The surface covered by this nanobody belongs to a SEA domain-containing protein and has two parts: a helical face where small hydrophobic side chains sit among acidic ones, and a neighbouring strand and loop rich in alanine, serine and valine.

Target sequence: MEITVALASVAVPPSSVQGSDREIALNAIRQDLYEEAKAQCPILSKVYEATCRVTSVNIFRSQAVTKDGPPSFSITGTAKYELKTSDSDTKQ

Starting nanobody: EVQLVESGGGLVQPGGSLRLSCAASGFTFIVTPMAWYRQAPGKGRELVAGIFRFGTTLYADSVKGRFTISRDNAKNTLYLQMNSLRPEDTAVYYCAAQTSRRGSPPPELHWGQGTLVTVSS

Here is the predicted structure of the unmutated complex.
Amino acid sequence: MEITVALASVAVPPSSVQGSDREIALNAIRQDLYEEAKAQCPILSKVYEATCRVTSVNIFRSQAVTKDGPPSFSITGTAKYELKTSDSDTKQ
Amino acid sequence: EVQLVESGGGLVQPGGSLRLSCAASGFTFIVTPMAWYRQAPGKGRELVAGIFRFGTTLYADSVKGRFTISRDNAKNTLYLQMNSLRPEDTAVYYCAAQTSRRGSPPPELHWGQGTLVTVSS
Repeated sequence: MEITVALASVAVPPSSVQGSDREIALNAIRQDLYEEAKAQCPILSKVYEATCRVTSVNIFRSQAVTKDGPPSFSITGTAKYELKTSDSDTKQ
Repeated sequence: EVQLVESGGGLVQPGGSLRLSCAASGFTFIVTPMAWYRQAPGKGRELVAGIFRFGTTLYADSVKGRFTISRDNAKNTLYLQMNSLRPEDTAVYYCAAQTSRRGSPPPELHWGQGTLVTVSS
């Protein structure tokens, strides 16, 4: 069984969009989203009583953070998981 | 509602130290990315340091090695330890939080009222 989970959106700080710290900020955000993706498997395993592994993580730029702040953009992503039960499955 | 209250600012001599605190309420602190920004007179706000929910930190080049961001999840408090202060660190320092309340809306930036740090001989 495959499950897709939407990850949190994390705003890139406005000063980091164009500064020398841009790559450092983007890498920190990417690491944060990978940690979120990793954290889902224990939860999914418990809920579905299944083994869980992350099969992909797609990270991409999303809409700008525009509410009463300086212009910026956010980073978000999706993670896909394979869940396997020992299972009462319909085949075999 | 989100509330962010900074404290610990003041007047300090060059080379001195200060510790800023930001008491946070109205959101789930432990999953919220937080940061310190500063604004010097006549300038825009700039990032000083950030911390993400799993402990990854980032720092502006101008403060690396001198400032340390940290958080105490039990007290819902964000800290900035500032060492080896310089006159160019003089600014109002703001606590910031990126909250996401529902589904897919973009994260919202919330700001405190700020605390003044003056570094002067």

Every structure and outcome here is a computational prediction, and no affinity has been measured. Residues are numbered sequentially along each chain, not by an antibody scheme. Each candidate is made from the parent, meaning the best design so far. Of the binder's three recognition loops (CDRs), CDR2 initially lies against the target helix, while CDR3 meets the target loop around Ala11.

The first candidate is p.Phe52Asn/p.Phe54His/p.Gln98Ile. In CDR2, Phe52 rests on target Val10, Ala28, Ile29 and Asp32, and Phe54 on target Glu35 and Glu36. In CDR3, Gln98 hydrogen-bonds to the backbone of target Ala11. In this binder, the substitutions are predicted to reduce binding. No reliable docking remains, plausibly because two phenyl rings and a hydrogen-bonding amide disappear together.

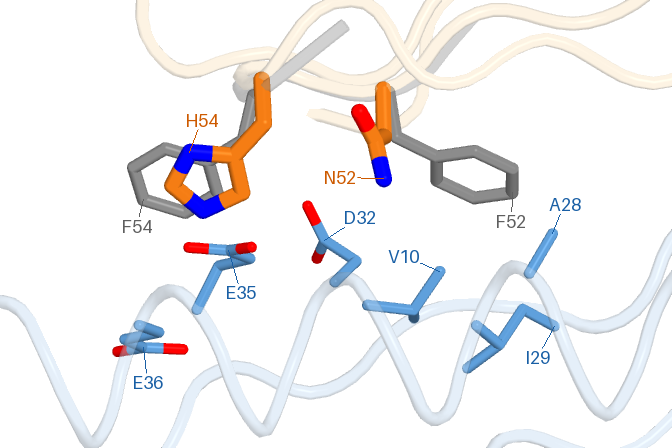
Binder p.Phe52Asn/p.Phe54His laid onto the parent's pose near target Val10, Ile29 and Glu35, with old side chains gray, new ones orange and target residues blue. In every panel, a dashed line is a polar contact in that particular model; the text follows the consensus of the predictions, so the two can differ.

Next comes p.Arg53Asn/p.Phe54His/p.Gln98Asp, which changes two of the same positions along with Arg53, a CDR2 residue that forms salt bridges with target Asp32 and Glu36. With these substitutions, the predicted affinity falls, and the binder's placement becomes uncertain. Removing a positive charge and adding a negative one probably suits this acidic target poorly.

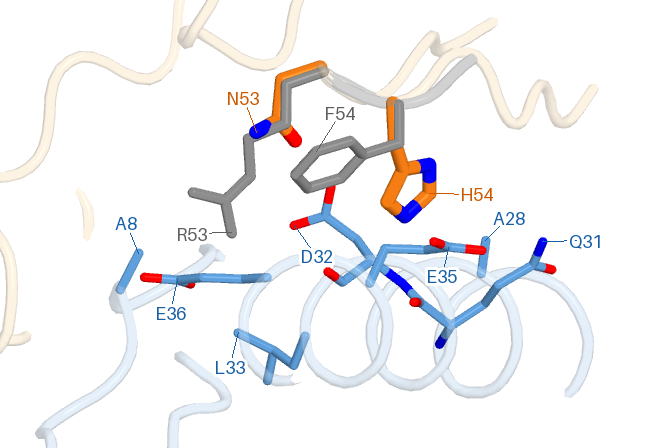
Binder p.Arg53Asn/p.Phe54His laid onto the parent's pose beside target Asp32, Glu35 and Glu36.

The substitution p.Phe29Leu shrinks a CDR1 residue that has no consistent contact with the target. The predicted outcome is essentially no change in affinity, so the parent stays. Leucine makes no steady contact either, which may explain the tolerance. Elsewhere, binder Phe54 gains packing against target Asp32, and binder Arg53 loses its packing against target Glu36.

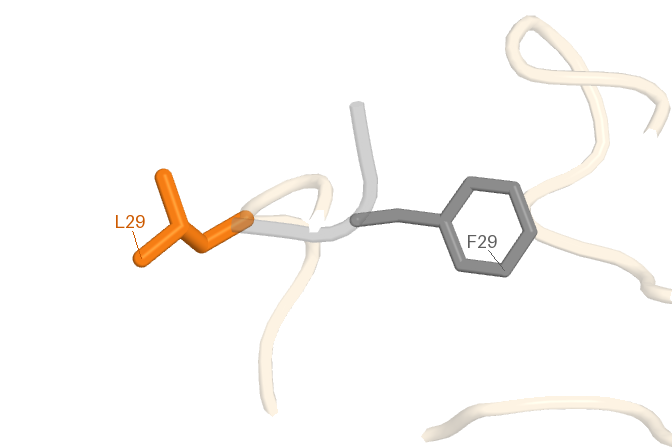
Binder p.Phe29Leu, with the parent laid onto the new pose and no target residue close enough to draw.

Candidate p.Phe52Asn/p.Arg53Tyr/p.Phe54Ser replaces three consecutive CDR2 residues that cover the target helix from Ala28 to Glu36. The modelled complex seems more loosely bound and has no dependable geometry. A new ring at position 53 apparently cannot make up for losing the charge there and the rings on either side.

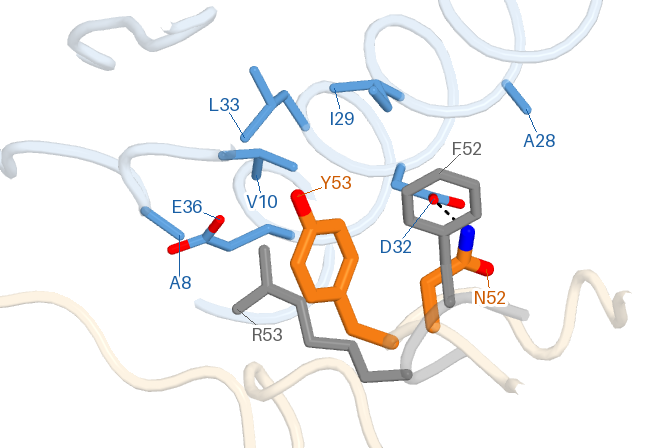
Binder p.Phe52Asn/p.Arg53Tyr near target Val10, Ile29, Asp32 and Glu36.

In p.Phe52Asn/p.Thr56Gln/p.Tyr59Asn, the change at Phe52 has two other CDR2 partners. Thr56 touches target Ala28 and hydrogen-bonds to target Gln31, while Tyr59 only grazes target Asp21. Relative to the parent, computed binding deteriorates, and the new contacts cannot be trusted. A small polar asparagine may be a poor match for the hydrophobic patch under Phe52, though either partner could contribute.

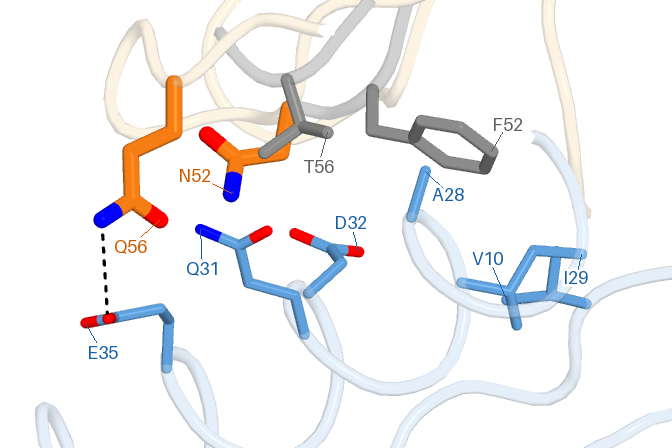
Binder p.Phe52Asn/p.Thr56Gln near target Ala28, Ile29 and Gln31.

The pair p.Arg53Lys/p.Gln98Phe exchanges the arginine that bridges target Asp32 and Glu36 for another cation, and the glutamine bonded to target Ala11 for a ring. In this binder, the pair is expected to reduce binding. No clear binding mode emerges. Lysine may fail to reproduce arginine's broad, flat charged group, or phenylalanine may cost the hydrogen bond to the loop.

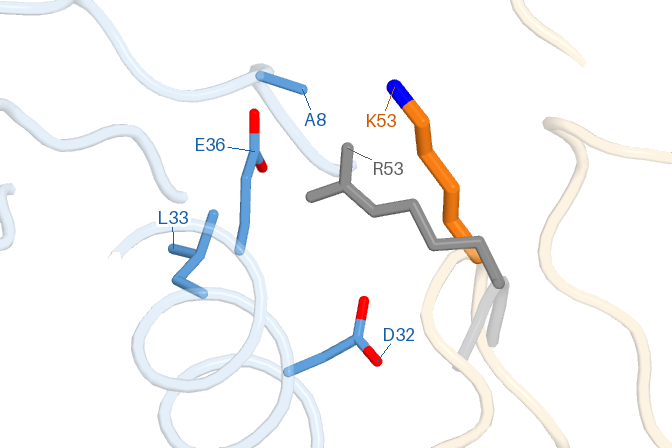
Binder p.Arg53Lys beside target Ala8, Asp32, Leu33 and Glu36.

Candidate p.Phe54Leu/p.Tyr59Asp alters the ring lying on target Glu35 and Glu36 and the tyrosine brushing target Asp21. With these substitutions, modelled affinity falls, and the binder finds no convincing position. Leucine offers less flat surface, and the new aspartate could repel target Asp21, but the two effects cannot be separated.

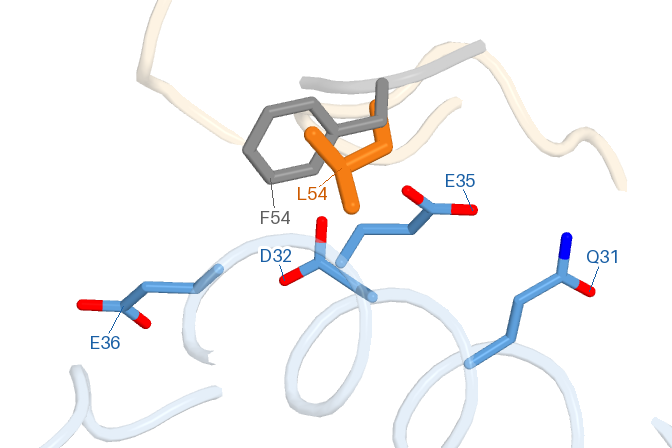
Binder p.Phe54Leu laid onto the parent's pose near target Gln31, Asp32, Glu35 and Glu36.

In p.Phe52His/p.Pro106Ser, a smaller, more polar ring replaces the one over target Val10, Ala28 and Ile29, and serine replaces a CDR3 proline that touches target Gln63. The predicted outcome is a loss of affinity, with the interface unresolved. Histidine may be too polar for that patch, and removing proline may also make CDR3 more flexible.

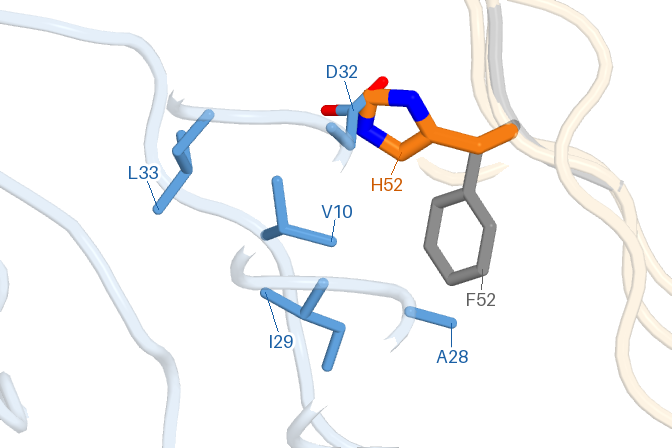
Binder p.Phe52His laid onto the parent's pose among target Val10, Ala28, Ile29 and Asp32.

On its own, p.Arg53Asn puts a short neutral amide in place of the side chain paired with target Asp32 and Glu36. The computed complex seems more loosely bound, and its arrangement is no longer reliable. Here the effect belongs to one position, suggesting that arginine's charge, reach or both matter against the acidic helix.

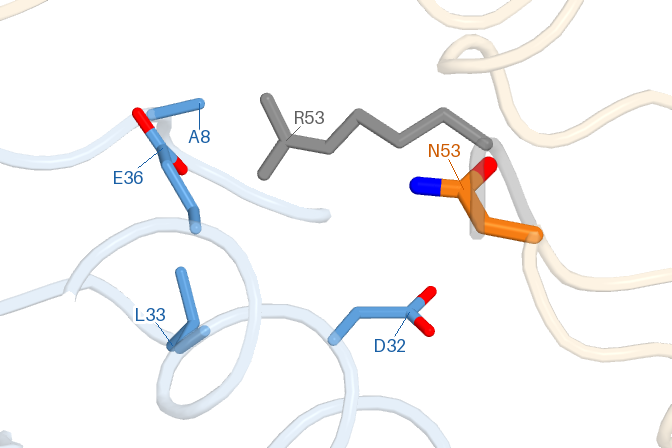
Binder p.Arg53Asn beside target Ala8, Asp32, Leu33 and Glu36.

Candidate p.Phe29Leu/p.Ile30Tyr/p.Pro33Ser changes CDR1, where Phe29 and Ile30 make no lasting target contact and Pro33 just reaches target Val10. Relative to the parent, predicted binding improves, and all three substitutions are carried forward.

Tyr30 now lies against target Ala8 and hydrogen-bonds to target Asp32, while Leu29 and Ser33 have no steady partners. The whole binder shifts. Its Thr32 meets target Val10, its Phe52 trades target Val10 and Asp32 for Ala25, its Phe54 gains target Asp32, and its Arg53 stops packing against target Glu36. Since p.Phe29Leu alone was neutral, the gain may come from the tyrosine or from a loop freed of proline's constraint.

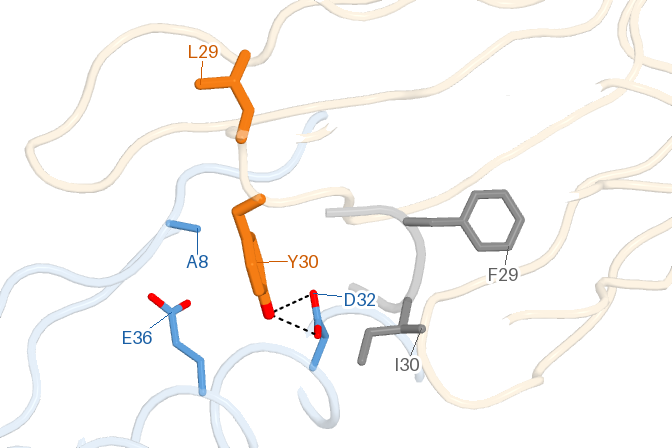
Binder p.Phe29Leu/p.Ile30Tyr near target Ala8, Asp32 and Glu36, with the earlier binder laid onto the new pose.

The pair p.Leu58Trp/p.Tyr59Trp enlarges two CDR2 residues. In the new parent, Leu58 sits against target Asp21, Ile24 and Ala25, and Tyr59 skims that same aspartate. In this binder, the pair is predicted to reduce binding greatly. No credible docking survives, perhaps because two adjacent indoles are too bulky for this end of the helix.

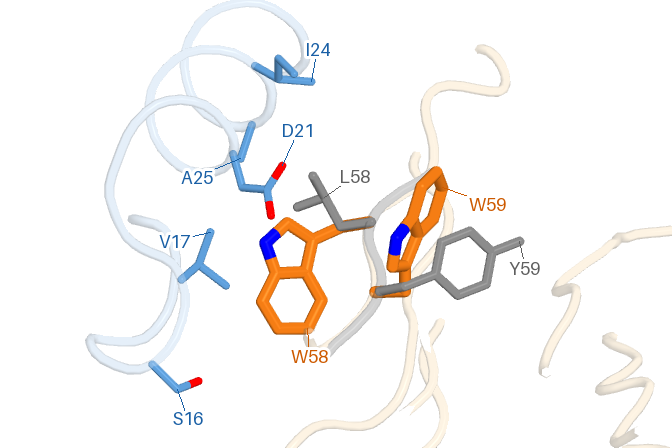
Binder p.Leu58Trp/p.Tyr59Trp laid onto the parent's pose near target Val17, Asp21, Ile24 and Ala25.

Candidate p.Tyr59Thr/p.Arg101Ser shortens two side chains with only glancing contacts: Tyr59 at target Asp21, and Arg101 of CDR3 at target Ala8 and Ser9. With these substitutions, predicted affinity falls. Thr59 still grazes target Asp21, and Ser101 has no regular contact. Such small contact changes do not explain the result, although losing a positive charge near an acidic target might contribute.

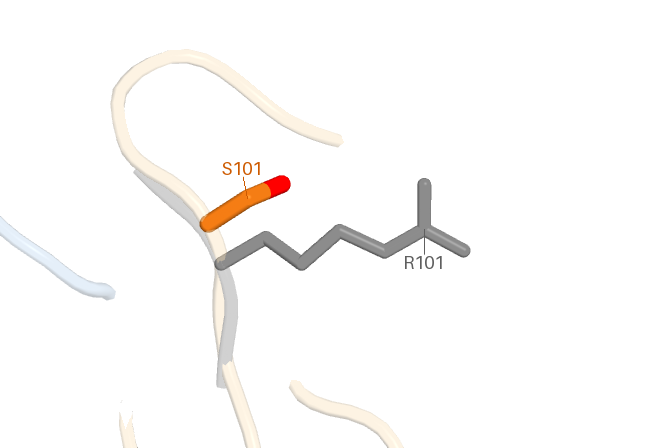
Binder p.Arg101Ser, with no target residue near enough to draw.

The substitution p.Gln98Val replaces the CDR3 glutamine that now rests on target Val10 and Ala11 and hydrogen-bonds to the latter's backbone. The predicted outcome is a loss of affinity, without a trustworthy pose. Valine is short, branched and unable to make a side-chain hydrogen bond, so glutamine's length and amide probably help hold the target loop.

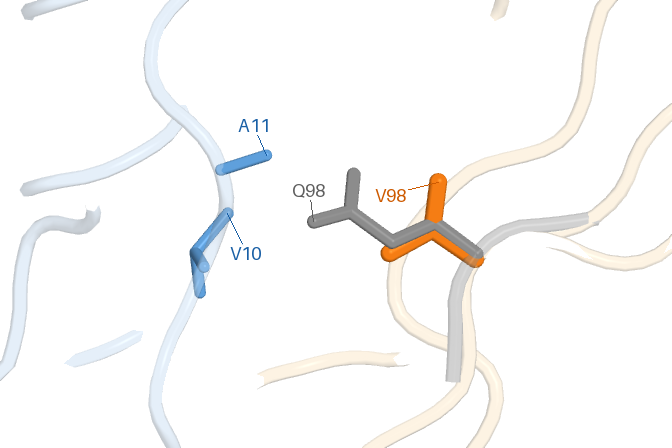
Binder p.Gln98Val laid onto the parent's pose beside target Val10 and Ala11.

In p.Thr32Asn/p.Phe54Tyr, an amide replaces the CDR1 threonine touching target Val10, and the ring over target Asp32 and Glu35 acquires a hydroxyl. The modelled complex seems more tightly bound, and this candidate becomes the parent.

Both residues keep their packing. Asn32 adds a hydrogen bond to the backbone of target Ser9, and Tyr54 adds one to target Asp32 through its own backbone, so that bond does not involve the new hydroxyl. Binder Pro106 loses packing with target Ala64, and binder Pro107 with target Ser9 and Ser74. The added bonds plausibly outweigh these losses, but neither substitution can be credited alone.

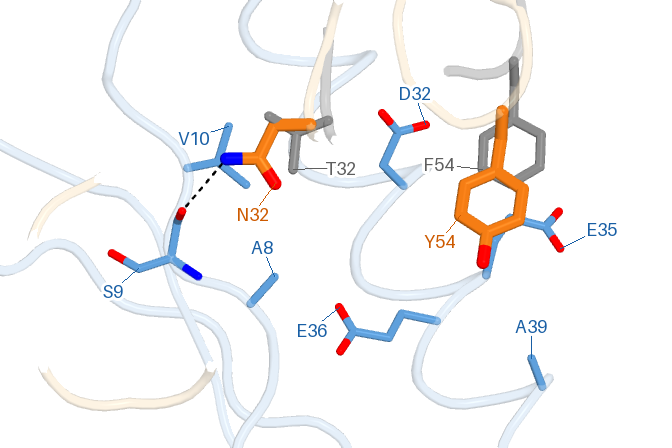
Binder p.Thr32Asn/p.Phe54Tyr near target Ser9, Val10, Asp32 and Glu35.

Candidate p.Phe52Leu/p.Arg53Tyr/p.Pro106Ile spans CDR2 and CDR3. In this parent, Phe52 covers target Ala25, Ala28 and Ile29, the Arg53 backbone bonds to target Asp32, and Pro106 lightly brushes target Ala64 and Val65. Relative to the parent, computed binding deteriorates sharply, and the binder cannot be placed with confidence. Keeping position 52 hydrophobic is not enough in this combination. The lost arginine is a likely contributor, given the earlier result for p.Arg53Asn.

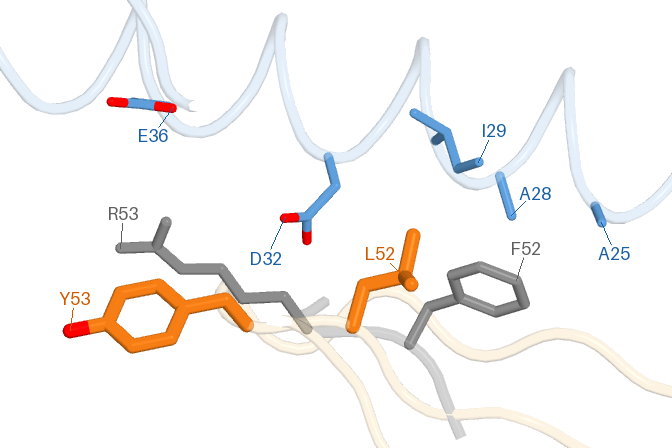
Binder p.Phe52Leu/p.Arg53Tyr near target Ala25, Ala28, Ile29, Asp32 and Glu36.

The substitution p.Tyr30Ile restores the starting residue at a CDR1 position where tyrosine still touches target Ala8 but no longer hydrogen-bonds to target Asp32. In this binder, the change is predicted to boost binding, and it is kept. Ile30 retains the contact with target Ala8, while binder Arg53 regains packing with target Glu36 and binder Pro107 with target Ser9. The smaller side chain may leave its neighbours room to settle. A residue that arrives in a favourable group of substitutions need not remain the better choice as its surroundings change.

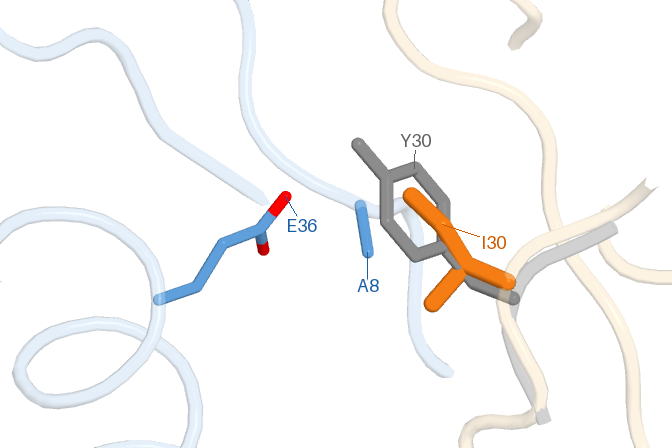
Binder p.Tyr30Ile near target Ala8 and Glu36.

This last candidate is the best overall. It differs from the start by p.Phe29Leu/p.Thr32Asn/p.Pro33Ser/p.Phe54Tyr and is predicted to bind far better, with a confidently modelled interface.

Final nanobody: EVQLVESGGGLVQPGGSLRLSCAASGFTLIVNSMAWYRQAPGKGRELVAGIFRYGTTLYADSVKGRFTISRDNAKNTLYLQMNSLRPEDTAVYYCAAQTSRRGSPPPELHWGQGTLVTVSS

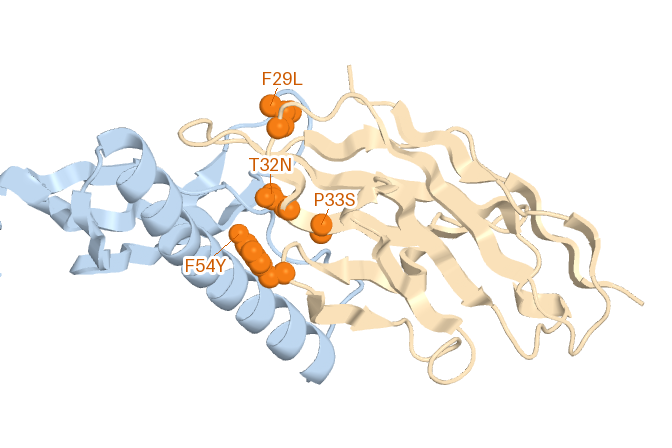
The whole final complex, with the target pale blue, the binder pale orange and side chains that differ from the start as orange spheres.

Along the target helix, the predictions favor aromatic residues flanking a long positive side chain. Binder Phe52 covers the hydrophobic patch of target Ala25, Ala28 and Ile29, Arg53 pairs with target Glu36, and Tyr54 lies across target Asp32, Glu35 and Glu36. The binder's smaller Thr56 and Leu58 extend the packing to target Ala28, Ile24 and Asp21. Further salt bridges join binder Arg102 to target Glu36 and framework Lys64 to target Asp21, although binder Asp61 remains close to that like charge.

Along the target loop, the predictions favor polar side chains that can bond to exposed backbone: binder Asn32 and Ser100 at target Ser9, and binder Gln98 at target Ala11. Compact nonpolar residues, binder Ile30 and Pro107, supply the packing beside them.

The clearest things to avoid are a short neutral replacement for binder Arg53 and a nonpolar one for Gln98, each shown by a single substitution. Replacing Phe52, putting histidine, serine or leucine at position 54, and placing tryptophans at both 58 and 59 also accompany weaker predicted binding, but those warnings rest on combined substitutions.